Target, a bacterial AraC effector-binding domain-containing protein: MRESDVRIVRLEPMRVAYTLGFGTSPEAEAWGKLLAWAKDKGLLDNFKGHRLFGFNNPDPVPGNPNYGYEQWITVGPDAEPEGEVQVKEFDGGLYAVVRTKLSEITESWQNLAAWVSDGKYEFASNQCLEECLGFTGGVPDLETEFDLYAPIKE

Starting design, a 93-residue minibinder: MEVSEDTKEELKAELKFRLRHALPEEELDELLDKFSEEELKEALVKLMEFAGKQSEEFFKKRGKPVPPQWGYIFKGAPSKELVEEFKRLAEKK

Predicted structure:
Amino acid sequence: MRESDVRIVRLEPMRVAYTLGFGTSPEAEAWGKLLAWAKDKGLLDNFKGHRLFGFNNPDPVPGNPNYGYEQWITVGPDAEPEGEVQVKEFDGGLYAVVRTKLSEITESWQNLAAWVSDGKYEFASNQCLEECLGFTGGVPDLETEFDLYAPIKE
Amino acid sequence: MEVSEDTKEELKAELKFRLRHALPEEELDELLDKFSEEELKEALVKLMEFAGKQSEEFFKKRGKPVPPQWGYIFKGAPSKELVEEFKRLAEKK
């Protein structure tokens, strides 16, 4: 990863609908529940107005292959919780950001962690985020682009 | 909602993704087919132990504690060591 590829971004507050998954591949469970809901609400017909973020929750621990994943889609003020889909406000924050492909996402997280550790910023306590940029209605493939968000403070 | 996260096919898919840089997909399929669900679960346990160790070493080299959200940045890192261990165990079957 080149140093010039890392950007500093302030995310503004946003309202999100979200779902949770748990297991050895919790992303699939979280994605599936959220996509079924979004399809039912007609959100998939005009996807350009929505952003998709995900992150581990709870984070995995050493030696335990089970962990959680939380998947978000941005929504308007009128969205309400329904079934397993919940709604909340995200307060935003300051982030170091790098673009990657799913096929390289692990190395990109490692390089971003090194960039933050070796630079002038400190890690903040907020969750990391990964933003799916090339959503086409289904599970991301290895060529799908993501932006990776590392929480920082000055 | 499906059953347990521990079916052999689900465990193989997860391991194939995590080890994708160490062997071609076809070779990973053939290798992992030689192992039971329980053995594949143990492989994921080892991978997560390895990832935890790598995260600790990464931050220790930089003189920093492991931040809570970063303890697993290596959980998907390819591990040639794990693949070589699988190959060794497969030769004993």

The binder meets the target with its first helix, its third helix and the loop that follows. The site includes the target's Thr24 and Ser25, a loop from Pro60 to Pro65, the stretch from Leu102 to Asp118, and nearby Phe123 and Cys128. All structures and outcomes here are model predictions, untested by experiment.

## Variant 1: W70M

What happens when Trp70, in the binder's loop, becomes methionine?

Result: Predicted affinity is higher than for the starting design, and this variant becomes the running best. Tryptophan lies against the target's Trp109, Ala113, Phe123, Cys128 and Ala150, and methionine keeps all but Ala113 in this model. A flexible hydrophobic chain may fit this nonpolar patch more comfortably than a rigid double ring.

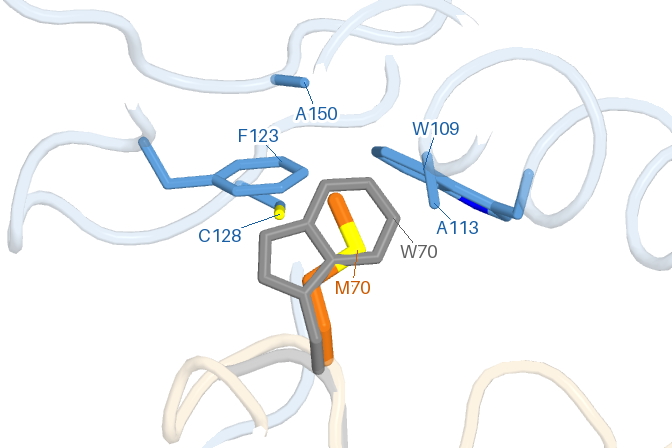
W70M near the target's Trp109, Phe123 and Cys128, with the old side chain gray, the new one orange and target residues blue. Only one of the repeated predictions is pictured each time, with dashes for its possible hydrogen bonds; the text follows the consensus of the predictions, so the two can differ.

## Variant 2: Q69N and K75F

How does the loop fare with asparagine at 69 and phenylalanine at 75?

Result: The variant is far superior by the score, and both substitutions join the running best. Gln69 hydrogen-bonds to the target backbone at Ala124 and Asn126. The shorter Asn69 instead bonds to the target's Asp59 and the backbone of Asn56 and Cys128.

Phe75 only grazes the target, giving up lysine's salt bridge to Glu27 and hydrogen bond to Tyr67, but the binder's Arg18 takes over both. The binder's Arg20 also gains a bond to the target's Thr106. Neither substitution can be credited alone.

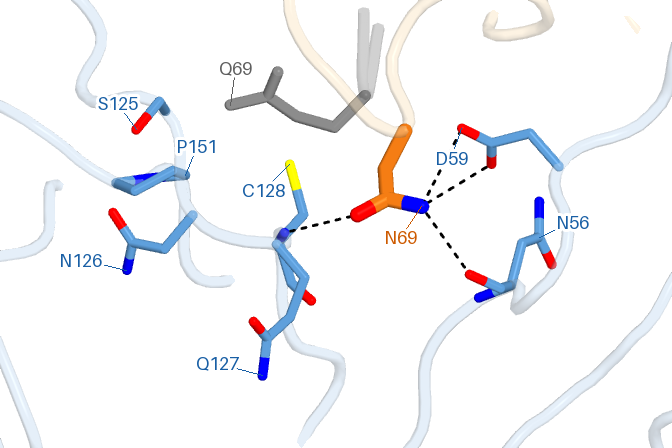
Q69N among the target's Asn56, Asp59, Asn126 and Cys128.

## Variant 3: N69L

What does leucine do in place of the loop's Asn69?

Result: This variant is predicted to bind much more weakly, so Asn69 stays. Leucine rests against the target's Asp59 and Gln127, but the hydrogen bonds to Asn56, Asp59 and Cys128 disappear. Since the side chains are similar in size, the polar amide is probably what matters.

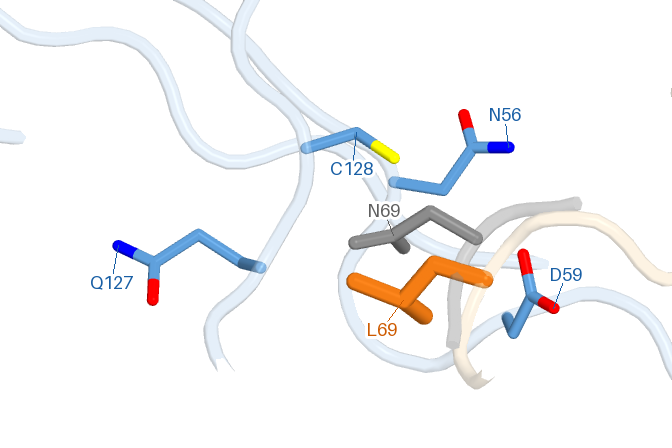
N69L beside the target's Asn56, Asp59, Gln127 and Cys128.

## Variant 4: L44R

How does arginine compare with Leu44 in the third helix?

Result: The substitution is computed to be strongly unfavorable and is dropped. Leucine sits against the target's Thr24 and Pro65, whereas arginine bonds to the Thr24 backbone and leaves Pro65. The binder's Glu14 and Arg20 also lose their bonds to the target's Ser25 and Thr106. A charged group seems a poor replacement for nonpolar contact with a proline ring.

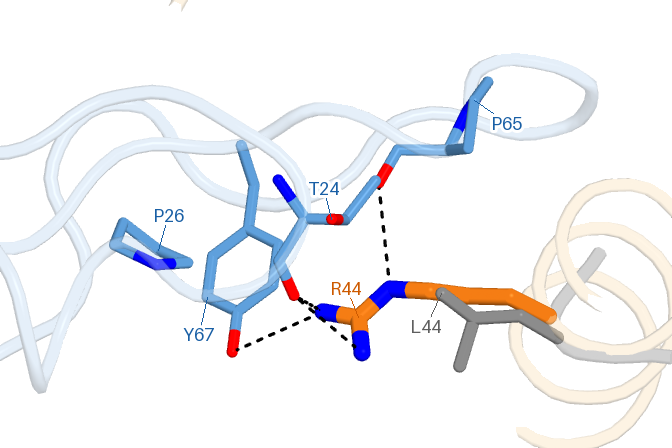
L44R next to the target's Thr24 and Pro65.

## Variant 5: R20Q

What follows when Arg20, in the first helix, becomes glutamine?

Result: Predicted affinity is much lower, and Arg20 remains. Arginine hydrogen-bonds to the target's Thr106 and the Ser103 backbone, while glutamine merely brushes Ser103 and Leu142. The binder's Asn69 loses some bonds too. Glutamine probably lacks the reach to bridge both of arginine's partners.

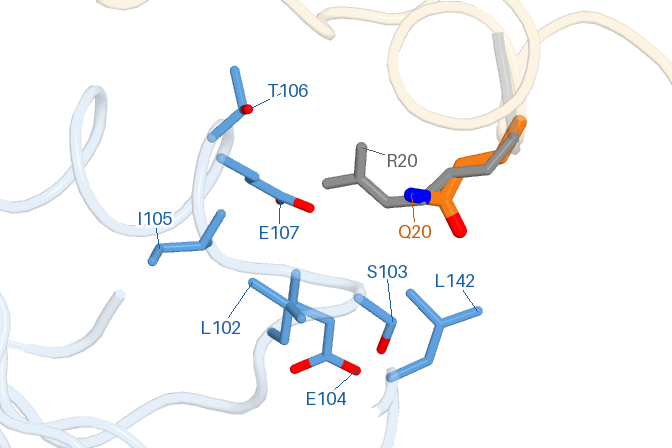
R20Q near the target's Ser103, Thr106 and Leu142.

## Variant 6: L44E and V45I

What if the third helix carries glutamate at 44 and isoleucine at 45?

Result: By the model, the variant is far less likely to bind, and neither substitution is kept. Glu44 loses leucine's contact with the target's Pro65 and hardly meets Thr24. Ile45 keeps valine's contact with Pro65 but not with Gly63. The binder's Leu11, Glu14 and Arg20 lose contacts as well. As with arginine, charge at 44 may be the problem, though isoleucine could contribute.

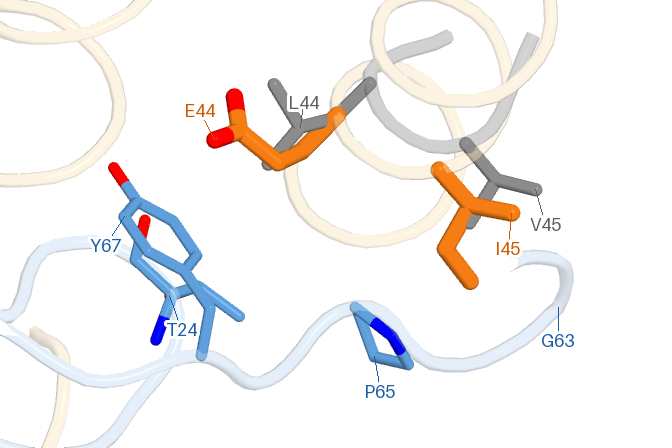
L44E and V45I by the target's Thr24, Gly63 and Pro65.

## Variant 7: E14D and A77I

How do aspartate at 14, in the first helix, and isoleucine at 77, in the loop, fare together?

Result: They are far inferior by the score and are set aside. Glu14 hydrogen-bonds to the target's Ser25 and Tyr67, and the shorter aspartate reaches neither bond. Ile77 meets the target's Thr106 and Glu107, where alanine makes little contact, but the binder loses Arg18's salt bridge and Arg20's bond to Thr106. Lost reach at 14 is a plausible cause, though not an isolated one.

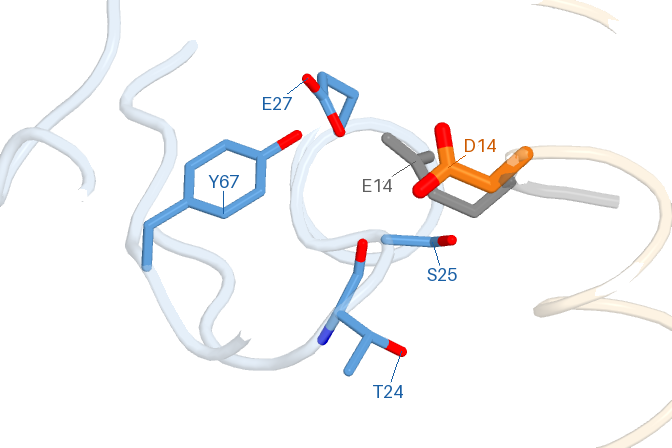
E14D near the target's Thr24, Ser25, Glu27 and Tyr67.

## Variant 8: R18I

What is the effect of isoleucine in place of Arg18 in the first helix?

Result: The model predicts much weaker binding, so Arg18 is retained. Its salt bridge to the target's Glu27 and hydrogen bond to Tyr67 vanish, and isoleucine finds no lasting partner. The binder's Glu14 also lets go of the target's Ser25. This acidic spot appears to need a long, positive side chain.

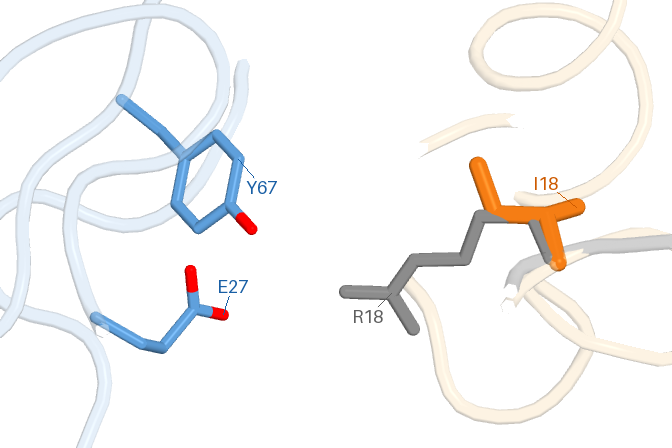
R18I opposite the target's Glu27 and Tyr67.

## Variant 9: F59V and G76Q

What comes of valine at 59, in the third helix, with glutamine at 76, in the loop?

Result: The pair is computed to be highly unfavorable and is not carried forward. Phe59 covers the target's Ala113 and Phe123, which the smaller valine does not reach. Gln76 goes beyond glycine's faint contact with the target's Thr106, adding a hydrogen bond to Gln110, but the binder's Arg18 loses its salt bridge. Either the missing ring or the loss of glycine's flexibility could be responsible.

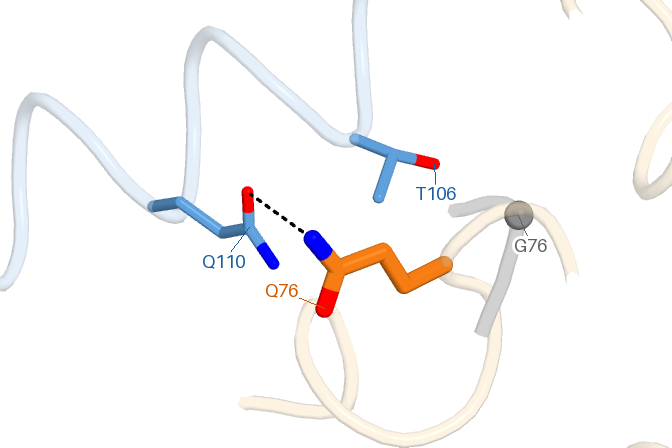
G76Q beside the target's Thr106 and Gln110.

## Variant 10: P67L

How does the loop respond when Pro67 becomes leucine?

Result: This variant is much less likely to bind, by the model, and Pro67 stays. Proline rests on the target's Phe123. The new complex is too uncertain to show what leucine touches. Proline's rigid ring may help shape the loop that carries the binder's Asn69 and Met70.

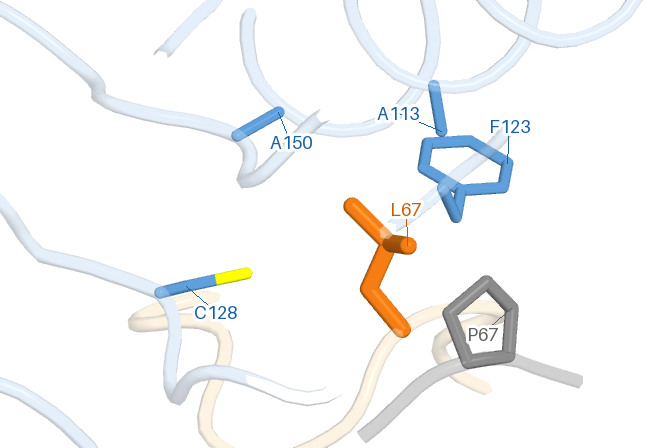
P67L with the target's Phe123 and Cys128.

## Variant 11: H21R

What changes when His21, in the first helix, becomes arginine?

Result: Predicted affinity is about the same, and the running best keeps histidine. A hydrogen bond to the target's Ser103 backbone gives way to a salt bridge with Glu107. One polar contact apparently offsets the other.

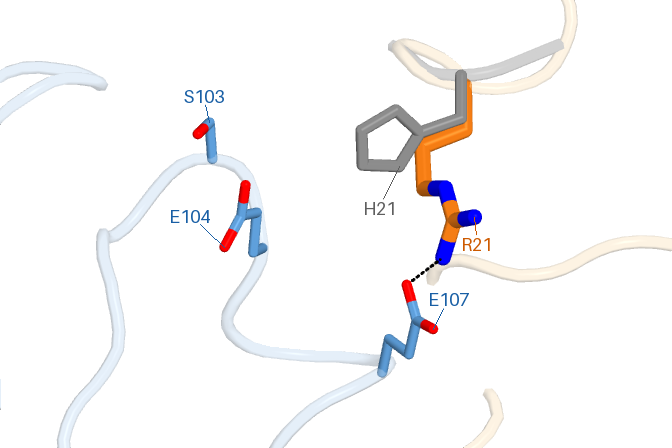
H21R near the target's Ser103 and Glu107.

## Variant 12: F75Y

What does a hydroxyl do when the loop's Phe75 becomes tyrosine?

Result: The variant is far inferior by the score, so Phe75 remains. Phenylalanine only skims the target's Tyr67 and Thr106, whereas tyrosine lies against Tyr67 and bonds to Thr106 through its own backbone. The binder's Arg62 loses touch with the target's Ser117, but these contacts do not explain so large a drop.

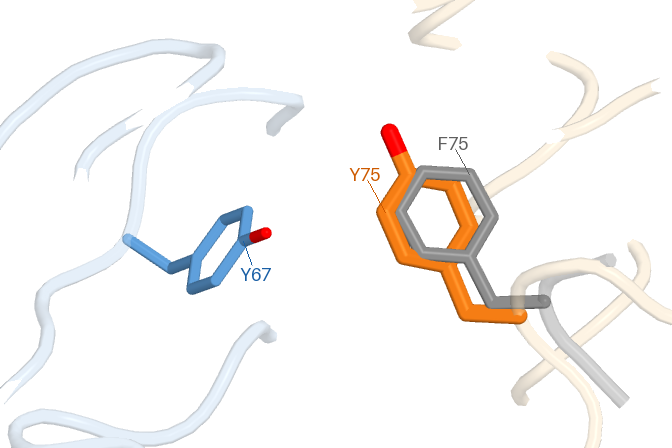
F75Y beside the target's Tyr67.

## Variant 13: F17M and K64L

How does the binder fare with methionine at 17, in the first helix, and leucine at 64, in the loop?

Result: It is predicted to bind far more weakly, and both substitutions are discarded. Phe17 lies against the target's Leu102 and Leu142, and Lys64 against Ser117. The model cannot place the variant reliably, so its contacts are unknown. The aromatic ring may suit those leucines better, but the two effects cannot be separated.

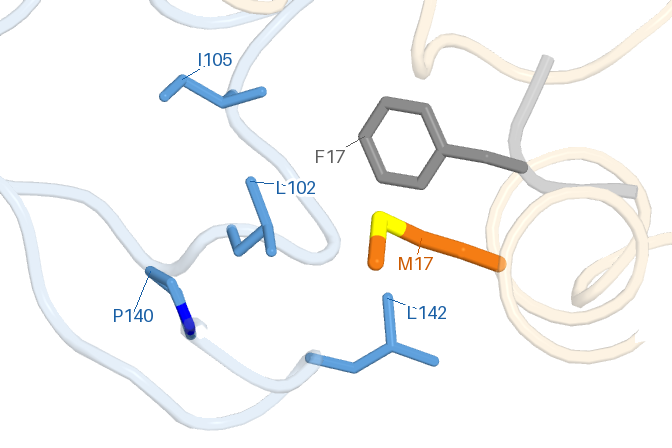
F17M with the target's Leu102 and Leu142.

## Variant 14: E10P

What happens with proline in place of Glu10 in the first helix?

Result: Predicted affinity is lower, and Glu10 is kept. Glutamate has only slight contact with the target's Thr24 and Ser25. Pro10 gains a backbone hydrogen bond to Ser25, while the binder's Glu14 loses its own bond there. Proline cannot donate a helical hydrogen bond and may distort this turn.

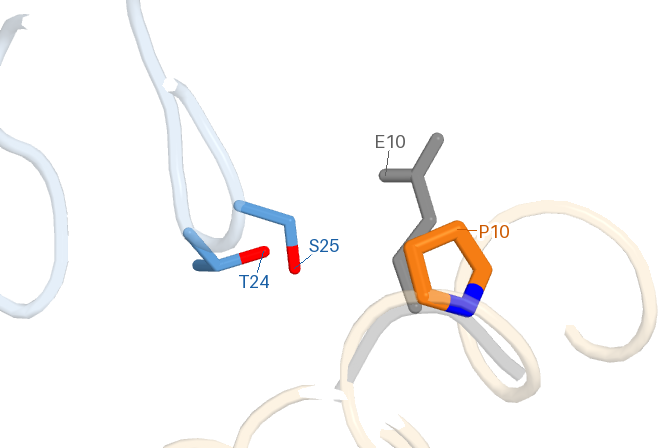
E10P near the target's Thr24 and Ser25.

## Variant 15: M48G

What if Met48, in the third helix, becomes glycine?

Result: The change is computed to be very unfavorable, so Met48 stays. Methionine nestles against the target's Pro60, Asn64 and Pro65, while glycine holds no contact. The binder also loses Arg18's salt bridge and Arg20's bond to the target's Thr106. Removing the side chain probably leaves a gap and may loosen the helix.

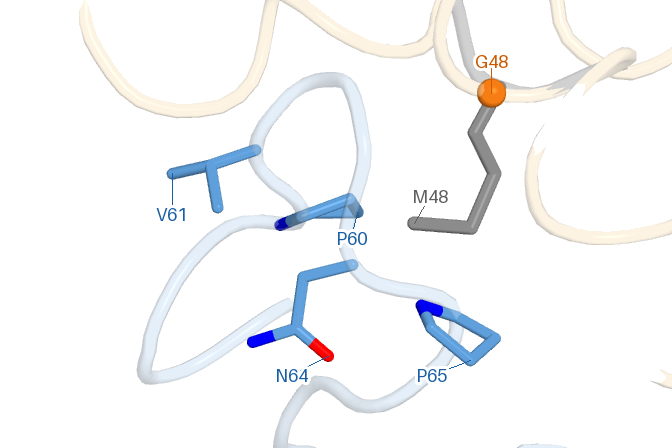
M48G by the target's Pro60, Asn64 and Pro65.

## Variant 16: E14Q and R62M

How do glutamine at 14, in the first helix, and methionine at 62, in the third, compare with the running best?

Result: The variant is inferior by the score and is not adopted. Gln14 removes a negative charge near the target's Glu27 and keeps the bond to Tyr67, but trades Ser25 for the Thr24 backbone. Met62 touches the target's Ala114 and Ser117 but forfeits arginine's salt bridge to Asp118. Either loss may outweigh the relief from charge repulsion.

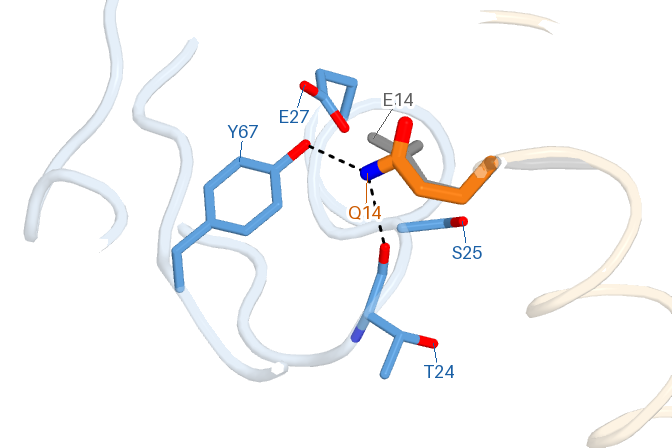
E14Q among the target's Thr24, Ser25, Glu27 and Tyr67.

## What the predictions favor

The overall best is variant 2, which carries W70M, Q69N and K75F and is far superior to the start by the score.

Final design: MEVSEDTKEELKAELKFRLRHALPEEELDELLDKFSEEELKEALVKLMEFAGKQSEEFFKKRGKPVPPNMGYIFFGAPSKELVEEFKRLAEKK

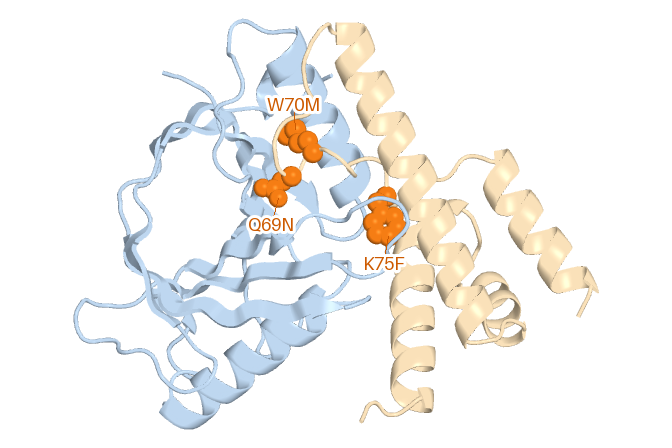
The final complex, with the target pale blue, the binder pale orange and side chains that differ from the start as orange spheres.

In the binder's loop, the predictions favor flexible, hydrophobic Met70 against the target's Trp109 and Phe123, and a short amide at 69 for the target's Asp59 and nearby backbone. They also favor Pro67, and phenylalanine over tyrosine at 75.

In the first helix, they favor long arginines at 18 and 20, reaching the target's Glu27 and Tyr67, and its Ser103 and Thr106, respectively. Position 21 accepts histidine or arginine. In the third helix, nonpolar Leu44 and Met48 suit the target's loop around Pro65. The binder's Glu14, Phe17, Phe59 and Arg62 also look worth keeping, though each was changed only alongside another residue.

The predictions argue against charge at 44, proline at 10, glycine at 48, and shorter or nonpolar replacements for the hydrogen-bonding residues at 18, 20 and 69. A new local contact is no guarantee of higher predicted affinity, especially when bonds elsewhere are lost.